The target is a MerR family transcriptional regulator from Actinomycetes, a protein that may be shown here as a single domain.

Target sequence: MNDRLYSVEQVAERLGLHVRTIRNYVRDGRLNAVRIGKQYRIAQSDLEAFTGRPMPDPPDAASGPRRGEVSSIVEVEGVDRETADRVSTLLTSVSASPRPDGPPLSVRTVFDAERSRMKVVILGGLADTARMLDCLEGVLAP

The starting binder is a nanobody, numbered straight along its chain rather than by an antibody scheme: QVQLVESGGGLVQAGGSLRLSCAASGSGLRILLMGWYRQAPGKQRELVAAITSKGYTNYADSVKGRFTLSRDNAKNTVYLQMNSLKPEDTAVYYCNVISKRRYWGQGTQVTVSS

The two are predicted to dock like this:
Amino acid sequence: MNDRLYSVEQVAERLGLHVRTIRNYVRDGRLNAVRIGKQYRIAQSDLEAFTGRPMPDPPDAASGPRRGEVSSIVEVEGVDRETADRVSTLLTSVSASPRPDGPPLSVRTVFDAERSRMKVVILGGLADTARMLDCLEGVLAP
Amino acid sequence: QVQLVESGGGLVQAGGSLRLSCAASGSGLRILLMGWYRQAPGKQRELVAAITSKGYTNYADSVKGRFTLSRDNAKNTVYLQMNSLKPEDTAVYYCNVISKRRYWGQGTQVTVSS
């Protein structure tokens, strides 16, 4: 078995939840865990199944730079099809050069022509997210 | 409003090189992205390479390592250096500029003979 094992405390930190919440998930069978000694451990594969996304090991604070993960949703109103096309083109071009040492970068856009609305979802590292938002602001500026 | 002047196309033997140029001009021009698309007969127009005003680049997989896009911000000009050309690179190459709108050049023919 090649999965890394996490403590309940480590999972709580990664998900931004209280330890008690993670213990409840384990107790209720929502999150698979194995008991090793007196403590529960959660395999990385089970954690990824629970969250629906990759969960790589965090870097050791003593040996690596600090890293942030960002989930952002931008709703834009008053967007016509031409503007939505320009947004999508720009964000695709910026996202083609993600930082090599950061979390995976995912960008999705949804354009609702009937309501003239656009949703942009960005999941990635702090630096990647910042530059994506900067580019988005630039396209939307008058 | 925005005018695009393309140059550098032509006929070249396989393994050769060409350099395409596209200069954008117009009043109040705020360029967000410049790049190149291509269209071969019977195929859809596809991205070749693009560069944002902040220098972020995007290359089609089929041209990575062979083509290099560069930009002269002072002249609002992009250059596409195409090396190790193959017959499948034969297409009409269109300059594309994104500012307040998306603008297209007239296209320049690149023909790579075997």
């Amino acid at each position: 078995m090649n999965d890394r094992l996490y403590s309940v405390e480590q999972v709580a930190e990664r998900l931004g939840l209280h330890v008690r919440t993670i213990r409840n998930y384990v107790r209720d069978g929502r999150l698979n865990a194995v008991r090793i000694g007196k403590q529960y451990r959660i395999a990385q594969s089970d954690l990824e199944a629970f969250t629906g996304r990759p969960m790589p090991d965090p870097p050791d604070a003593a040996s690596g730079p600090r890293r942030g993960e960002v989930s952002s949703i931008v709703e834009v109103e008053g967007v016509d099809r031409e503007t939505a096309d320009r947004v999508s083109t720009l964000l695709t071009s910026v996202s083609a050069s993600p930082r090599p040492d950061g979390p995976p970068l995912s960008v999705r856009t949804v354009f609702d022509a009937e309501r003239s609305r656009m949703k942009v979802v960005i999941l990635g590292g702090l630096a990647d997210t910042a530059r994506m938002l900067d580019c988005l602001e630039g396209v939307l500026a008058p | 409003q925005v005018q695009l002047v393309e140059s550098g196309g032509g006929l070249v033997q396989a393994g050769g090189s060409l350099r395409l140029s596209c200069a954008a001009s117009g009043s109040g021009l705020r360029i967000l992205l410049m790049g190149w698309y291509r269209q071969a007969p019977g195929k859809q127009r596809e991205l070749v390479a693009a560069i944002t005003s902040k220098g972020y680049t995007n290359y089609a997989d089929s041209v990575k390592g062979r083509f290099t896009l560069s930009r002269d911000n002072a002249k609002n000009t992009v250059y596409l250096q195409m090396n190790s050309l193959k017959p499948e690179d034969t297409a009409v190459y269109y300059c594309n500029v994104i500012s307040k709108r998306r603008y297209w050049g007239q296209g320049t023919q690149v023909t790579v003979s075997s």

Every structure and every effect on binding described here comes from a prediction model; these are presumably reasonable guesses, and none has been measured.

## Design 1: L32→W + I98→Y

This pair of swaps, one in CDR1 and one in CDR3, makes the nanobody far less likely to bind, by the model. In the starting design, L32 rests against the target's L90 and V139, while I98 sits against R86, T89 and L90. With both replaced by larger aromatics, the model no longer places the nanobody with confidence, so there are no new contacts to read. The added bulk may not fit this greasy patch, but the pair can't say which swap matters more. The starting design remains the incumbent.

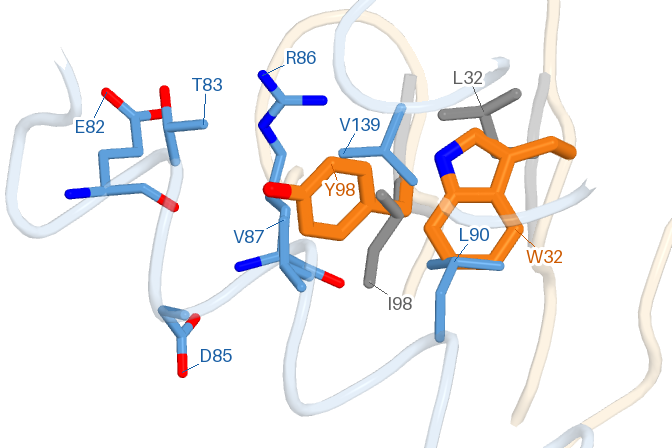
L32→W and I98→Y laid onto the earlier design's pose, old side chains gray, new ones orange and target residues blue, including L90, R86 and V139. Here and below, any dashes link polar atoms that lie close in one sampled model; the text goes by what most predictions agree on, which may be fewer bonds.

## Design 2: R101→G

Trading this CDR3 arginine for glycine is predicted to destabilize the complex severely. R101 lies against the target's E82 and forms a salt bridge with it, positive charge to negative. Glycine has no side chain to offer, and the predicted placement falls apart. Losing the charge pair is the likely reason. The starting design stays in place.

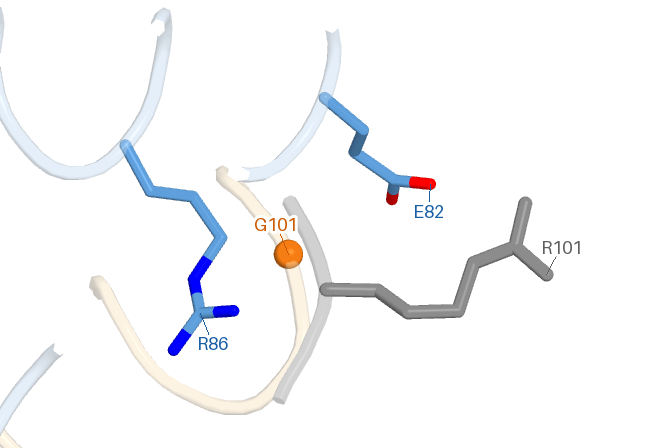
R101→G, with the target's E82 and R86.

## Design 3: R102→M

One position along CDR3, this swap is predicted to be beneficial. R102 hydrogen-bonds to the target's T89 and rests against it. M102 gives up that bond but reaches across D85, R86 and T89. Elsewhere, the binder's Y37 now touches T89 and hydrogen-bonds to S93, and L47 meets S93 too. There are losses as well: T57's backbone bond to S97 and N58's contact with A96. A plausible reading is that an uncharged, greasy side chain suits this spot beside the target's R86 better than a second arginine. This design becomes the incumbent.

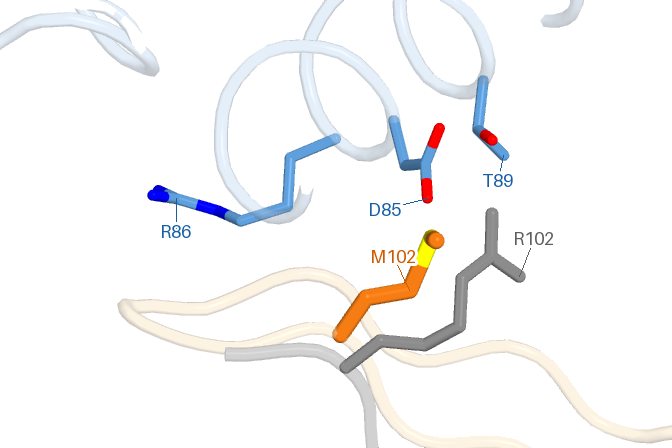
R102→M, with the target's D85, R86 and T89.

## Design 4: N96→F

Here a small polar residue at the start of CDR3 becomes a large aromatic one, and the design is far less likely to bind, by the model. N96 only grazes the target's T89, so little direct contact is at stake. With F96, though, no trustworthy placement remains. Phenylalanine may simply be too big for the space, though the contacts can't confirm it. The incumbent, with M102, is unchanged.

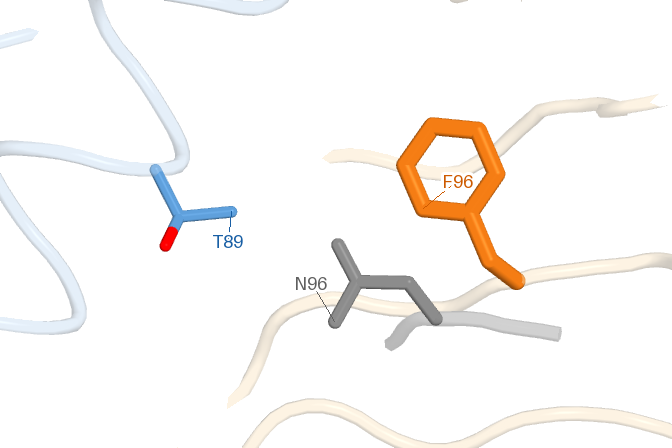
N96→F, with the target's T89.

## Design 5: T52→L

This CDR2 swap is predicted to be deleterious, though not drastically so. On paper it looks helpful: T52 makes only light contact with the target's V94 and C135, whereas L52 sits firmly against both. The binder's N58 even gains hydrogen bonds to the backbone of S93 and V94. The contacts therefore don't explain the drop, which is a useful reminder that more contact doesn't always mean a better prediction. T52 stays.

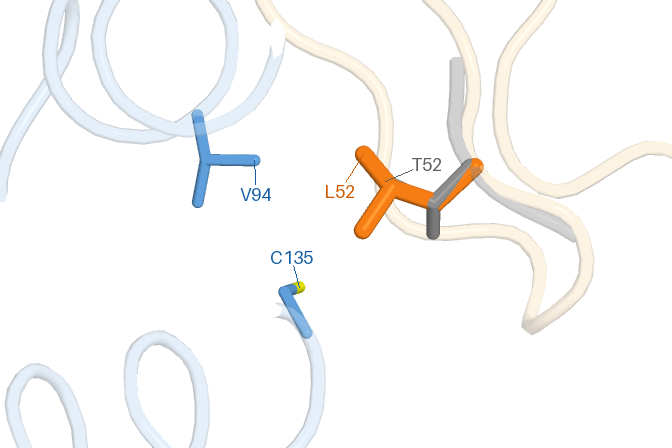
T52→L, with the target's V94 and C135.

## Design 6: R101→N + M102→G

Two neighbors in CDR3 change together, and the complex is predicted to be strongly destabilized. R101 has been holding its salt bridge to the target's E82, and M102 has been covering D85, R86 and T89. Asparagine is polar but uncharged, and glycine has no side chain, so both the charge and the greasy surface go at once. The model can no longer settle on a pose. The pair doesn't divide the blame, and the incumbent carries on.

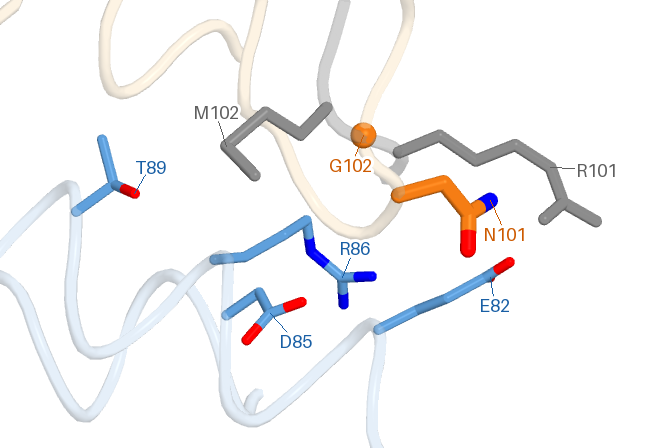
R101→N and M102→G, with the target's E82, D85, R86 and T89.

## Design 7: Y59→F + I98→K

By the model, this design is far less likely to bind. In the incumbent, Y59 in CDR2 bonds to the target's S97 through its backbone, and I98 in CDR3 nestles against R86, T89 and L90. Lysine puts a positive charge where a greasy side chain sat, close to the target's own positive R86, which may be a poor match. Still, the two swaps come together and the pose is lost, so neither can be singled out. Nothing is carried forward.

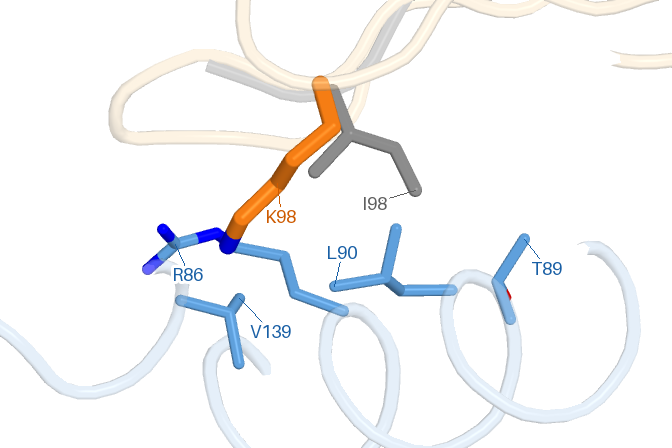
I98→K laid onto the earlier design's pose, with the target's R86, T89, L90 and V139.

## Design 8: S99→D

Putting a negative charge into CDR3 here is predicted to be deleterious, to a moderate degree. S99 bonds to the target's R86 through its backbone, and D99 keeps that bond. The binder's Y56 also picks up contact with C135. One might hope the new acid would pair with positive R86, but the model shows no such salt bridge. Nothing in the contacts accounts for the decline, and S99 is retained.

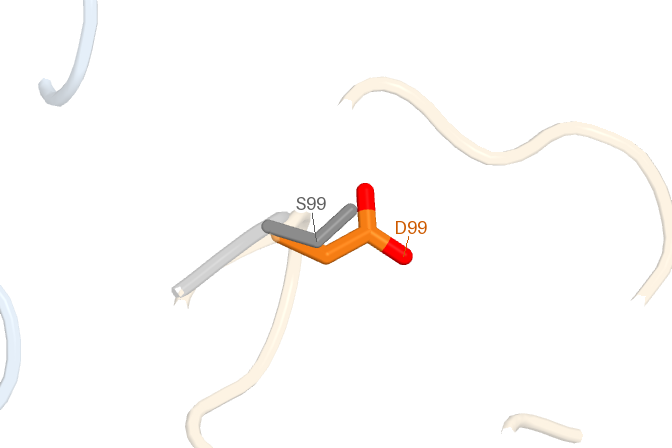
S99→D, with no target residue close enough to be drawn.

## Design 9: T57→P

This CDR2 swap is more likely to bind, by the model. The change is hard to see at the position itself, since both T57 and P57 merely brush the target's S97. The one visible gain lies elsewhere: the binder's framework residue K64 now hydrogen-bonds to the backbone of A96. That may contribute, but the contacts give no full explanation. P57 joins M102 in the new incumbent.

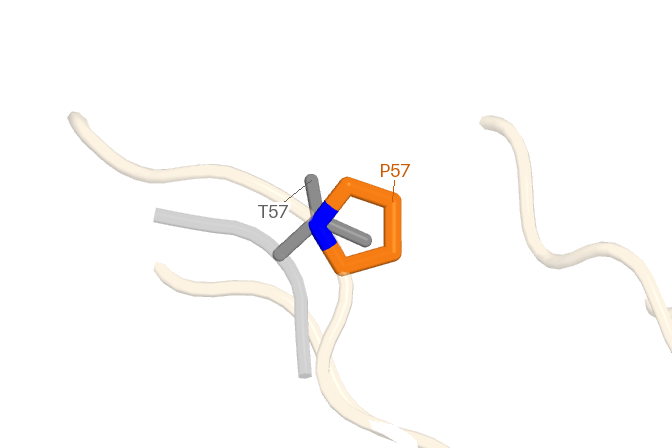
T57→P, with no target residue close enough to be drawn.

## Design 10: R101→G + M102→R

The R101→G swap returns, now with arginine back at 102, and the result is predicted to be strongly destabilizing. The salt bridge to the target's E82 loses its positive partner, and M102's cover over D85, R86 and T89 is replaced by a charged side chain. No reliable pose survives. An arginine at 102 evidently doesn't make up for the one missing at 101, perhaps because it isn't placed to meet E82. The incumbent holds.

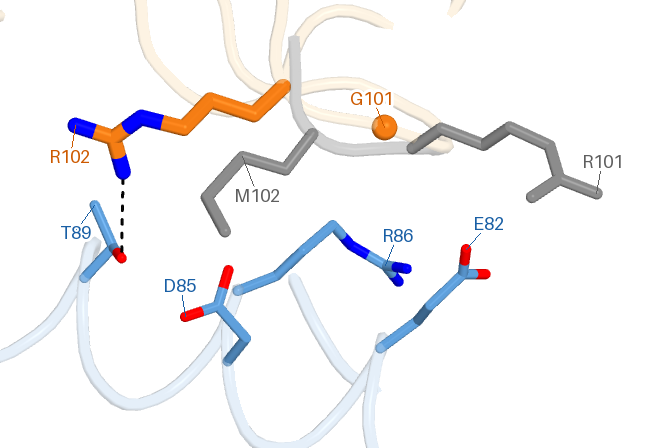
R101→G and M102→R, with the target's E82, D85, R86 and T89.

## Design 11: L32→Y

In CDR1, this swap leaves the nanobody less likely to bind, by the model. L32 rests against the target's V139. Y32 keeps that contact, adds G138, and hydrogen-bonds to G138's backbone, while L33 gains contact with S93. The tally improves but the prediction doesn't. The size of the aromatic ring may be the cost, though the contacts alone don't show it. L32 stays for now.

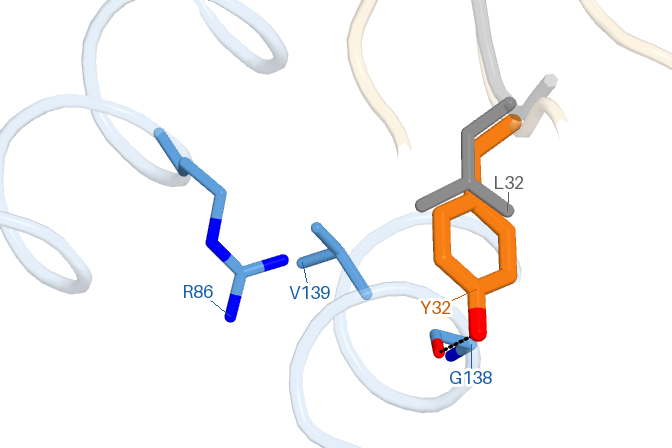
L32→Y, with the target's R86, G138 and V139.

## Design 12: K54→H

This CDR2 swap is predicted to be severely deleterious. K54 forms a salt bridge with the target's D134. Histidine is shorter and mostly uncharged at neutral pH, so it is a weaker partner for an acid, and the predicted pose dissolves. The weakened charge pairing is a reasonable suspect. K54 is kept.

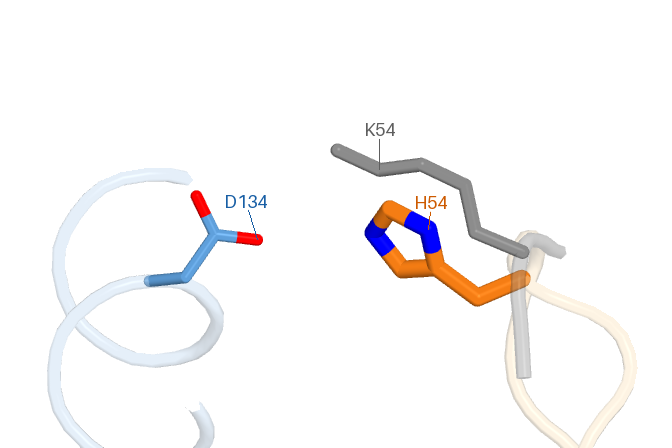
K54→H laid onto the earlier design's pose, with the target's D134.

## Design 13: L32→N + Y56→D

Together, these CDR1 and CDR2 swaps are predicted to stabilize the complex. N32 keeps L32's contact with the target's V139 and adds a hydrogen bond to the backbone of G138; L33 also gains contact with S93. Y56 had bonded to S97's backbone and to R131, and D56 gives all of that up without settling against anything. The visible gains are therefore around CDR1, where a small polar side chain may suit the exposed backbone, but the two swaps were never separated. Both enter the new incumbent.

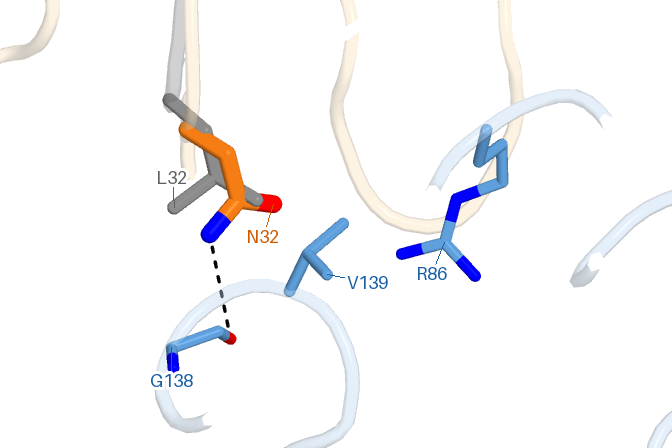
L32→N, with the target's R86, G138 and V139.

## Design 14: L33→Y

Next door in CDR1, this swap makes binding far less likely, by the model. Y33 still lies against the target's L90 and S93, and even adds a hydrogen bond to S93. In exchange, the binder's N32 loses touch with V139. That seems a small loss for so large a drop, so the contacts explain it only in part; the larger side chain may be crowding its surroundings. L33 remains.

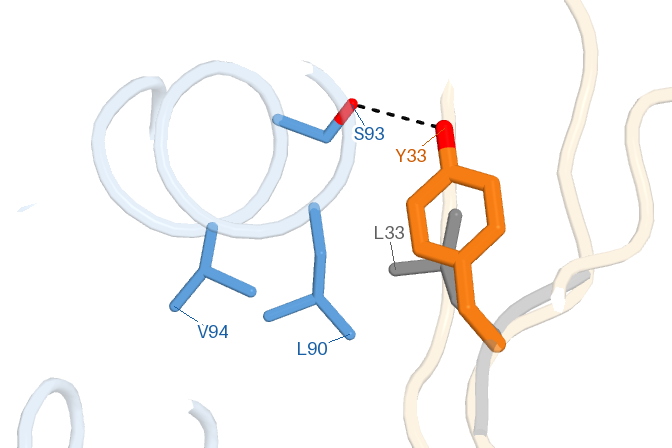
L33→Y, with the target's L90, S93 and V94.

## Design 15: N32→Y + R101→G

This combination is predicted to destabilize the complex, though a pose survives. Y32 touches the target's G138 but loses N32's backbone hydrogen bond and its contact with V139. G101 gives up the salt bridge to E82 and only skims R86, while L33 lets go of S93. Losing a charge pair and a polar contact together fits the decline, without showing how much each one costs. The incumbent stands.

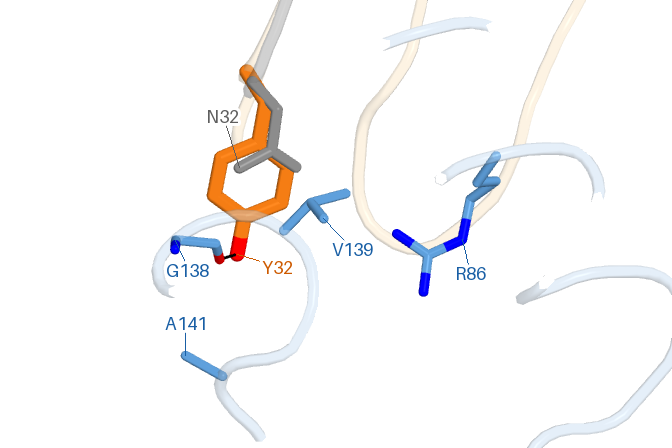
N32→Y, with the target's R86, G138, V139 and A141.

## The best design

The best of the series is the design that introduced N32 and D56, on top of M102 and P57. The model rates it far more likely to bind than the starting nanobody.

Final sequence: QVQLVESGGGLVQAGGSLRLSCAASGSGLRINLMGWYRQAPGKQRELVAAITSKGDPNYADSVKGRFTLSRDNAKNTVYLQMNSLKPEDTAVYYCNVISKRMYWGQGTQVTVSS

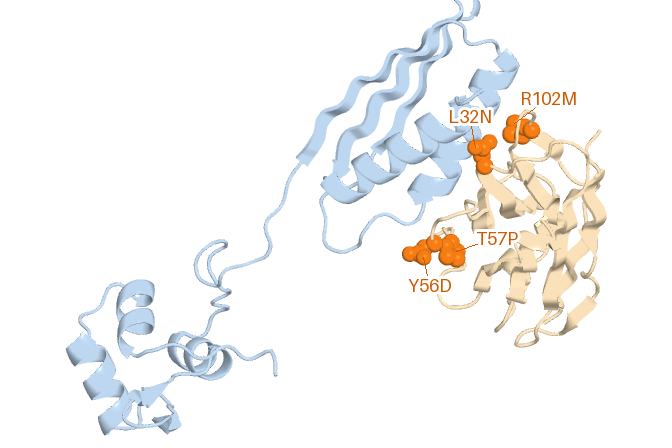
The whole final complex, target in pale blue and binder in pale orange, with the side chains that differ from the start as orange spheres.

## What this target wants from a binder

The predictions favor a CDR3 that combines charge with grease. Position 101 wants a positive side chain to pair with the target's E82: every design without R101 fares worse, including one where it is the only change. Position 102 favors methionine over arginine, lying across D85, R86 and T89. I98 fills the greasy spot by R86, T89 and L90; its replacements, tyrosine and lysine, both did badly, but always alongside another swap.

In CDR1, L33 is best left as a leucine against L90 and S93. Position 32 seems to favor a small polar side chain that can bond to G138's backbone, although asparagine arrived together with D56. Large aromatics there are disfavored, with tyrosine tested alone.

In CDR2, keep K54's positive charge: swapping it for histidine was costly, even though its salt bridge to D134 is not among the final design's modelled contacts. Proline suits position 57, for reasons the contacts leave unclear.

What to avoid is bulk at 96 and 33, an acid at 99, and leucine at 52. Several of these swaps kept or added contacts and still scored poorly with the model, so a longer list of contacts is not by itself a reason to expect tighter binding.